# Nanobody mutations against a RelE/ParE family toxin

The target is a type II toxin-antitoxin system RelE/ParE family toxin from a Terriglobia bacterium.

Target sequence: MSRYSVSPQAVDDLFEIWRLIARDDEEVADRVESEFYELFDTLGRMPGLGHQRSDLTRNKVLFFPLYSYLIVYQPGVNPIRIVTIIHGRRNVKRVLKERL

Starting nanobody, numbered sequentially along the chain: QVQLQESGGGLVQSGGSLRLSCAASRNFSGGLPMGWYRQAPGNQRELVASISLNGKTYYVDSVKGRFTISRDIAENTVYLQMNSLNPEDTAVYYCKGRDIRGSGLRRYWGKGTQVTVSS

Nothing here was measured in a laboratory: the structures are computed, and each effect is judged by how a predictive model rates the interface.

## I100Y

The CDR3 mutation I100Y is favored by the calculation. Isoleucine lies against target Y37 alone. Tyrosine keeps that contact, reaches target S2, Y4 and V6, and hydrogen bonds to the V6 backbone. The longer side chain probably helps by bridging the helix and the N-terminal strand. This candidate becomes the reference.

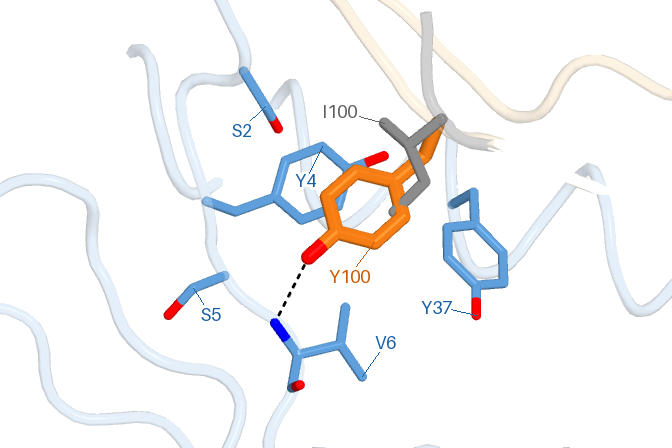
I100Y near target S2, Y4, V6 and Y37, with the old side chain gray, the new one orange and target residues blue. Throughout, dashed lines are the polar contacts of just the one model drawn; the text goes by what most predictions agree on, which may be fewer bonds.

## I51N

With I51N in CDR2, predicted affinity is essentially unchanged. Isoleucine only grazes target F15, and asparagine has no lasting contact. A few neighboring contacts come and go, but the side chain seems to contribute little directly. The reference stays.

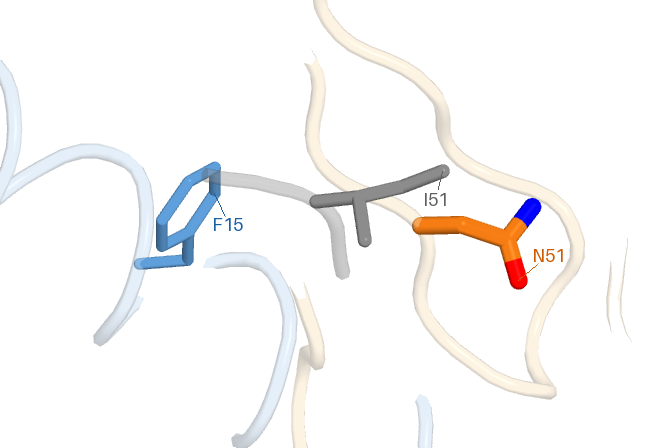
I51N beside target F15.

## K56R + Y100W + L105S

Combining K56R in CDR2 with Y100W and L105S in CDR3 has a strongly negative predicted effect. In the reference, K56 rests on target D12 and F15 and pairs with E16, Y100 spans strand and helix, and L105 covers target E33 and Y37. The candidate cannot be placed reliably, so there are no new contacts to read, and no single mutation can be blamed.

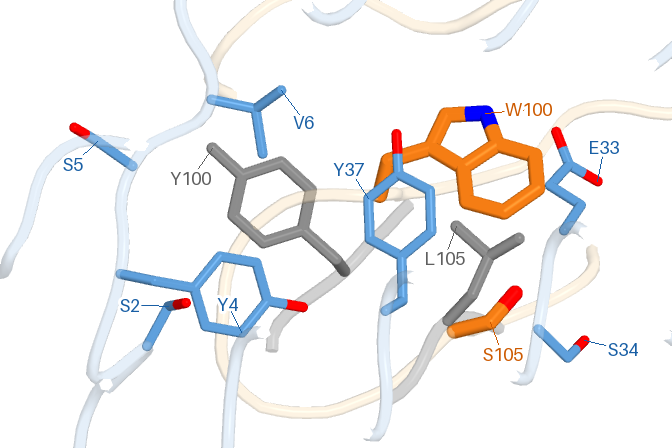
Y100W + L105S laid onto the earlier pose, near target Y4, V6, E33 and Y37.

## P33V + G104V + L105R

Predicted affinity decreases with P33V in CDR1 plus G104V and L105R in CDR3. Valine 33 touches target F15 just as proline does, while valine 104 loses glycine's faint contact with Y4. Arginine 105 stays on target Y37, gains a salt bridge to E33 and hydrogen bonds to S34. However, the binder shifts, and its framework residues Y37 and L47 let go of target E26 and W18. The new polar contacts apparently do not compensate, and the candidate is dropped.

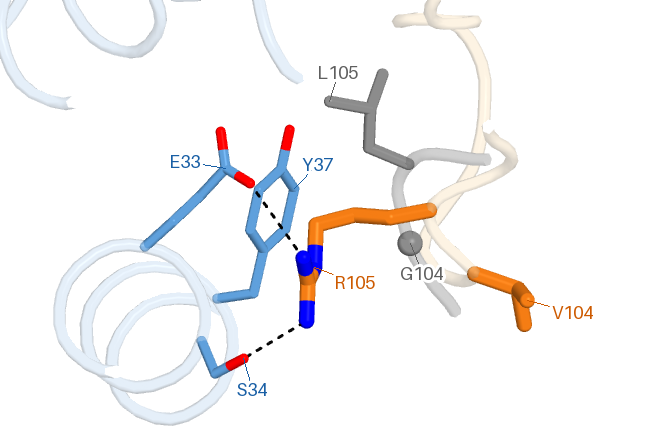
G104V + L105R near target E33, S34 and Y37, with the old binder laid onto the new pose.

## P33R + N54L + R98G

For P33R + N54L + R98G, one mutation in each CDR, the predicted effect is positive. Where proline touches only target F15, arginine lies against F15 and W18 and forms salt bridges with D30 and E33. Those are the carboxylates that binder R98 gives up on becoming glycine, so the charge now arrives from CDR1, on a side chain that also covers aromatic surface. Position 54 trades a hydrogen bond to target D12 for nonpolar contact with P8 and V11. The contributions cannot be separated here, and all three mutations enter the reference.

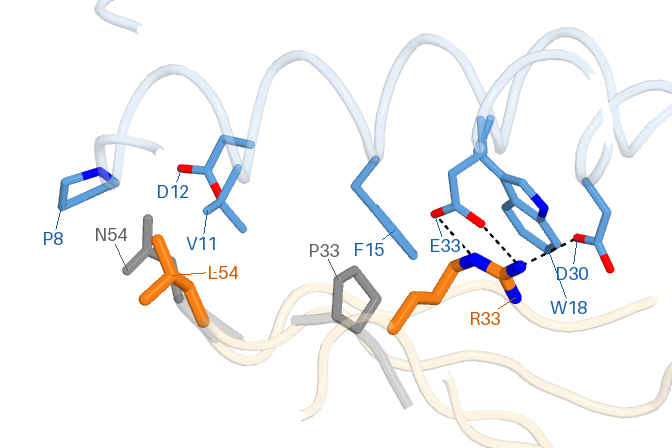
P33R + N54L among target P8, V11, D12, F15, W18, D30 and E33.

## R107K

R107K in CDR3 is disfavored by the calculation, although it keeps the charge. Arginine pairs with target D30 and E33, rests against D30, and hydrogen bonds to both the D30 backbone and S34. Lysine retains only the S34 bond. The broad guanidinium group can probably serve several acceptors at once in a way that an amine cannot, and R107 stays.

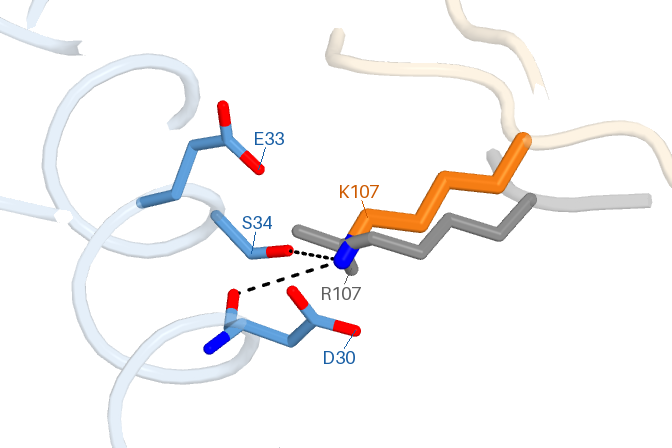
R107K beside target D30, E33 and S34.

## L54W

Predicted affinity falls sharply with L54W. Leucine sits on target P8 and V11, whereas tryptophan leaves P8 and meets V6, V11 and Y37 in a shifted pose. Binder R33 comes off target F15, and L47 and S50 come off W18. The indole seems too bulky for leucine's spot, finding room at the expense of contacts elsewhere. Leucine is retained.

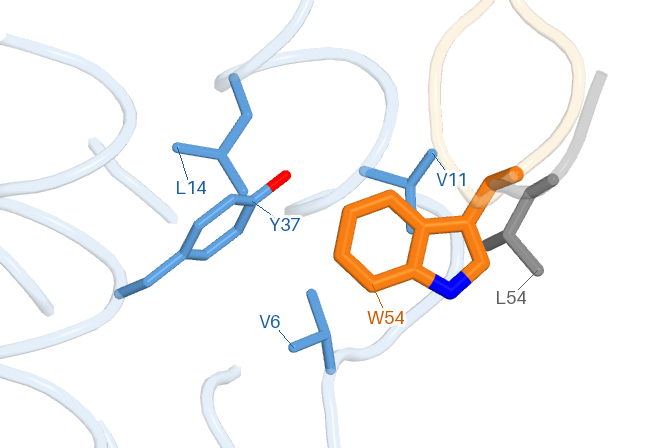
L54W near target V6, V11, L14 and Y37, with the old binder laid onto the new pose.

## S52I + Y58I

The CDR2 pair S52I + Y58I is heavily disfavored by the calculation. In the reference, S52 touches target F15 and Y58 lies across W18, R19 and R23. No trustworthy pose emerges for the candidate. Losing the broad ring or crowding F15 with a branched side chain could each be responsible, and neither mutation is kept.

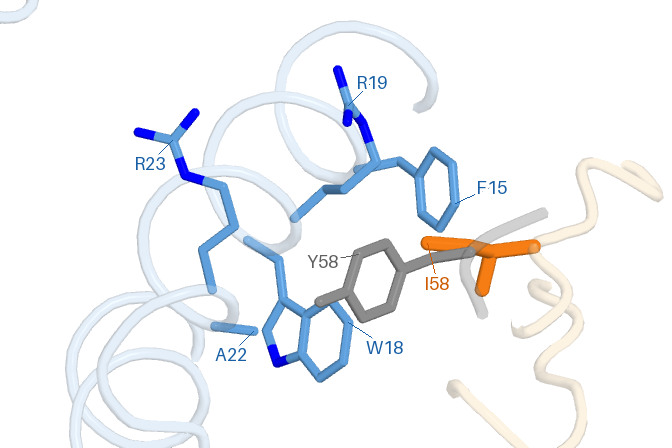
Y58I beside target F15, W18, R19, A22 and R23.

## Y100P

Y100P has a large negative predicted effect. Tyrosine, which by now contacts target Y4 and Y37, gives way to a proline that merely brushes E38. The pose moves, and binder R33 loses target F15 and D30. Proline probably lacks the reach to cover this patch and may also constrain CDR3, so the reference stands.

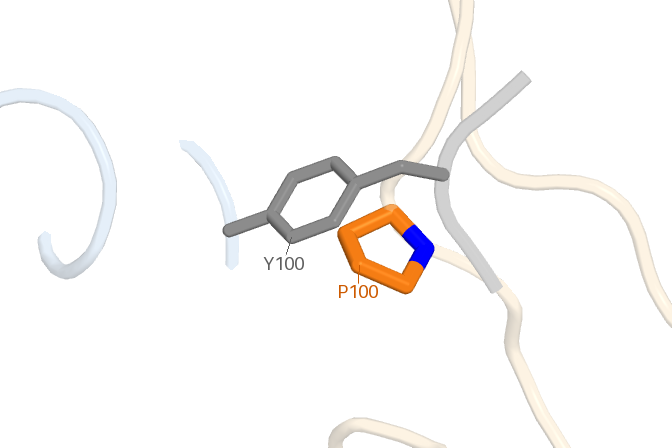
Y100P, with the old binder laid onto the new pose and no target residue close enough to draw.

## R33T

Predicted affinity decreases steeply with R33T. Threonine still touches target W18 and hydrogen bonds to E33, but it lacks arginine's F15 contact and both salt bridges. Binder L47 and Y58 also lose W18. A short neutral side chain seems unable to serve the aromatic and acidic patches together in this background, and arginine remains.

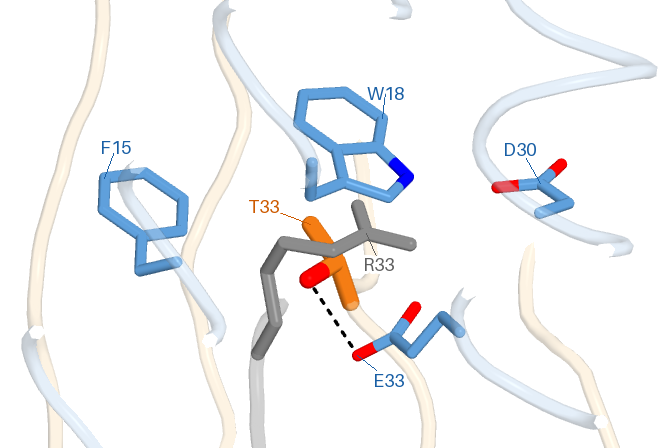
R33T among target F15, W18, D30 and E33.

## S50G

The calculation disfavors S50G in CDR2. Serine sits against target W18, while glycine only skims F15. Even this small side chain appears to fill useful space beside the indole, although added backbone flexibility could also matter. Serine is kept.

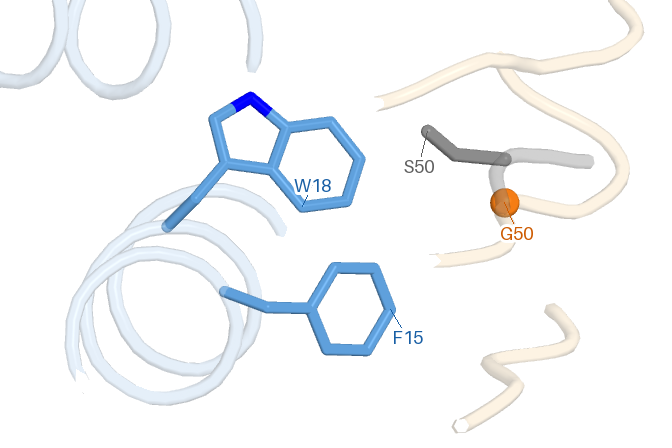
S50G beside target F15 and W18.

## Y100I + S103G

Predicted affinity increases with Y100I + S103G in CDR3. Isoleucine contacts target Y4 and Y37 just as tyrosine does, so the ring is dispensable in this setting. Serine 103 is only loosely near target Y37, E38 and D41, whereas glycine makes a backbone hydrogen bond to Y4. Glycine may let the loop settle against the strand, though neither mutation is tested alone here. Both pass into the reference.

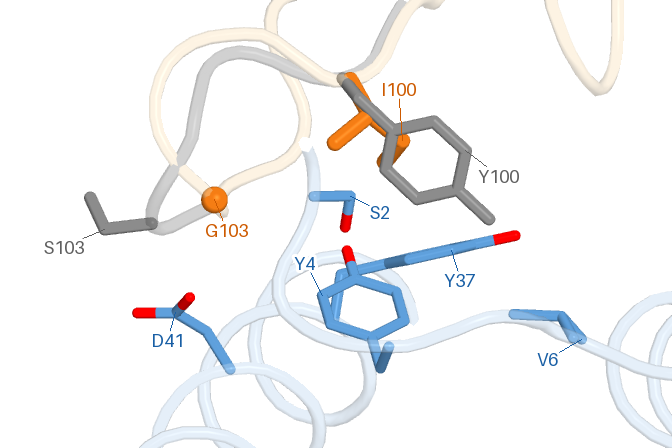
Y100I + S103G near target Y4, V6, Y37 and D41.

## L53Y + G103R + L105R

The predicted effect of L53Y in CDR2 with G103R and L105R in CDR3 is strongly negative. Position 53 goes from grazing target V11 to contacting Y37. Arginine 103 loses the bond to target Y4 and finds no stable partner, and position 105 abandons E33 and Y37 for a salt bridge with E38. The binder shifts and loses contacts with target F15, W18 and E26. As before, a new ion pair at 105 comes with a displaced pose, though other mutations accompany it both times. The candidate is discarded.

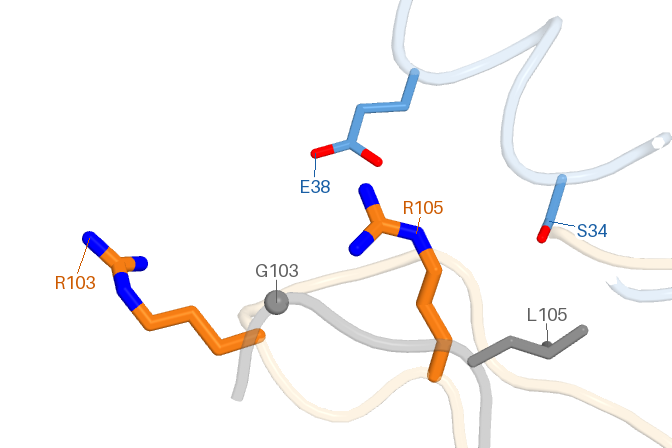
G103R + L105R near target S34 and E38, with the old binder laid onto the new pose.

## R33P

Restoring the original proline with R33P greatly lowers predicted affinity. Arginine's contacts with target F15, W18, D30 and E33 are replaced by no dependable pose at all. Proline is tolerated in the earlier designs, but those have R98 to pair with the acidic patch. With glycine at 98, the binder probably depends on R33 for that charge, and it stays.

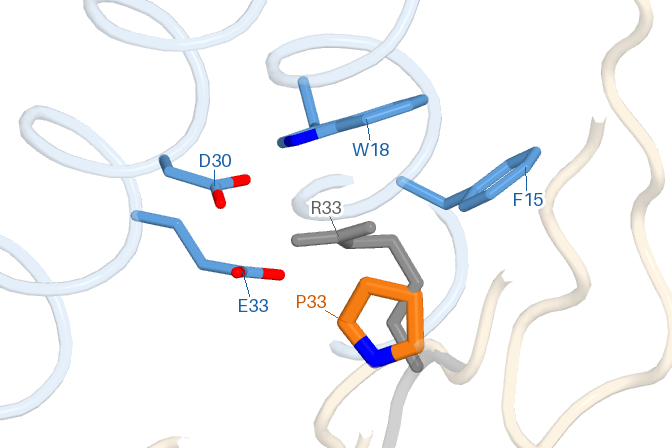
R33P laid onto the earlier pose, among target F15, W18, D30 and E33.

## Y58W + K96L

Y58W in CDR2 with K96L in CDR3 is strongly disfavored by the calculation. Tryptophan keeps target F15 and R19 but loses tyrosine's contacts with W18 and R23. Leucine cannot replace lysine's salt bridges to target E26 and D30. In the shifted pose, binder R33 leaves D30 and pairs with D12. Either the lost charge or the larger ring might drive this rearrangement, and neither is adopted.

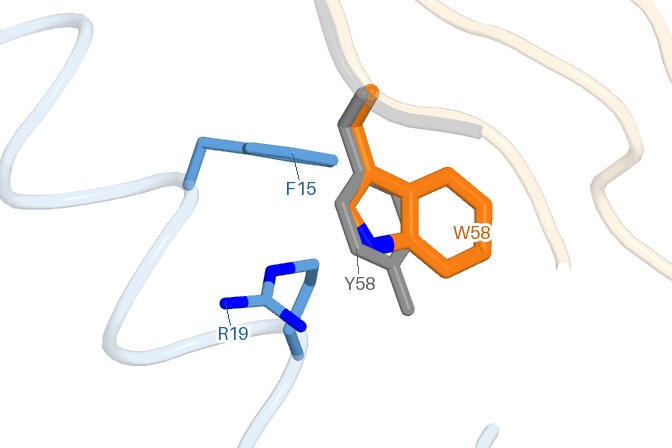
Y58W near target F15 and R19, with the old binder laid onto the new pose.

## K56M

With K56M, predicted affinity drops markedly. Lysine lies against target D12 and F15, and the methionine candidate yields no credible pose. The two side chains are similar in length, which points to the positive charge near D12. Still, the reference shows no salt bridge there, so the contacts do not fully explain the loss. Lysine is retained.

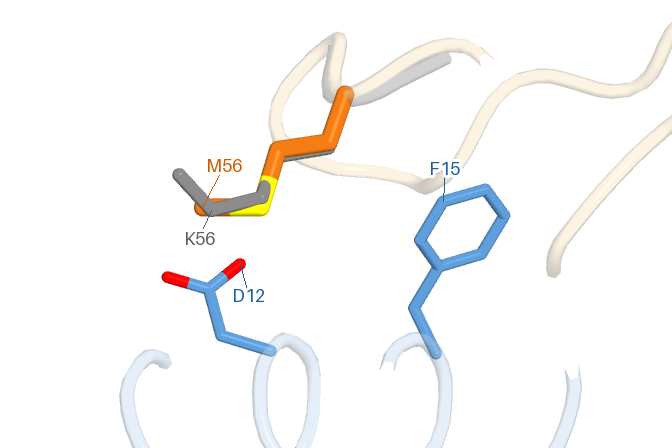
K56M laid onto the earlier pose, beside target D12 and F15.

## The resulting design

The best design overall is the Y100I + S103G candidate. Because position 100 returns to isoleucine, it differs from the start by P33R + N54L + R98G + S103G. The calculation favors it strongly over the starting nanobody and models its interface with confidence.

Final sequence: QVQLQESGGGLVQSGGSLRLSCAASRNFSGGLRMGWYRQAPGNQRELVASISLLGKTYYVDSVKGRFTISRDIAENTVYLQMNSLNPEDTAVYYCKGGDIRGGGLRRYWGKGTQVTVSS

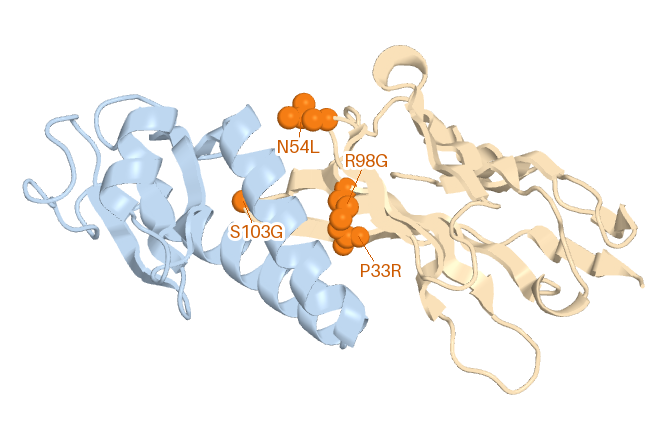
The whole final complex, with the target pale blue, the binder pale orange and side chains that differ from the start as orange spheres.

## What this target wants

The predictions favor positive charge facing the target's acidic helical patch of E26, D30 and E33. Binder R33, K96 and R107 supply it, with arginine preferred to lysine at 107 and to threonine or proline at 33 once R98 is gone. Target F15 and W18 form the adjoining aromatic center, covered by binder R33, L47, S50, S52, K56 and Y58. The modelled fit there favors keeping serine at 50 and lysine at 56 and, less certainly, tyrosine at 58.

Around this center, the calculations favor moderate nonpolar side chains: leucine at 54 on target P8 and V11, isoleucine or tyrosine at 100 on Y4 and Y37, and probably leucine at 105 on E33 and Y37. Glycine at 103 appears to suit a backbone bond to target Y4. They argue against tryptophan at 54, proline at 100, removing the key positive charges, and combinations that gain a salt bridge while pulling the binder away from target F15, W18 or E26.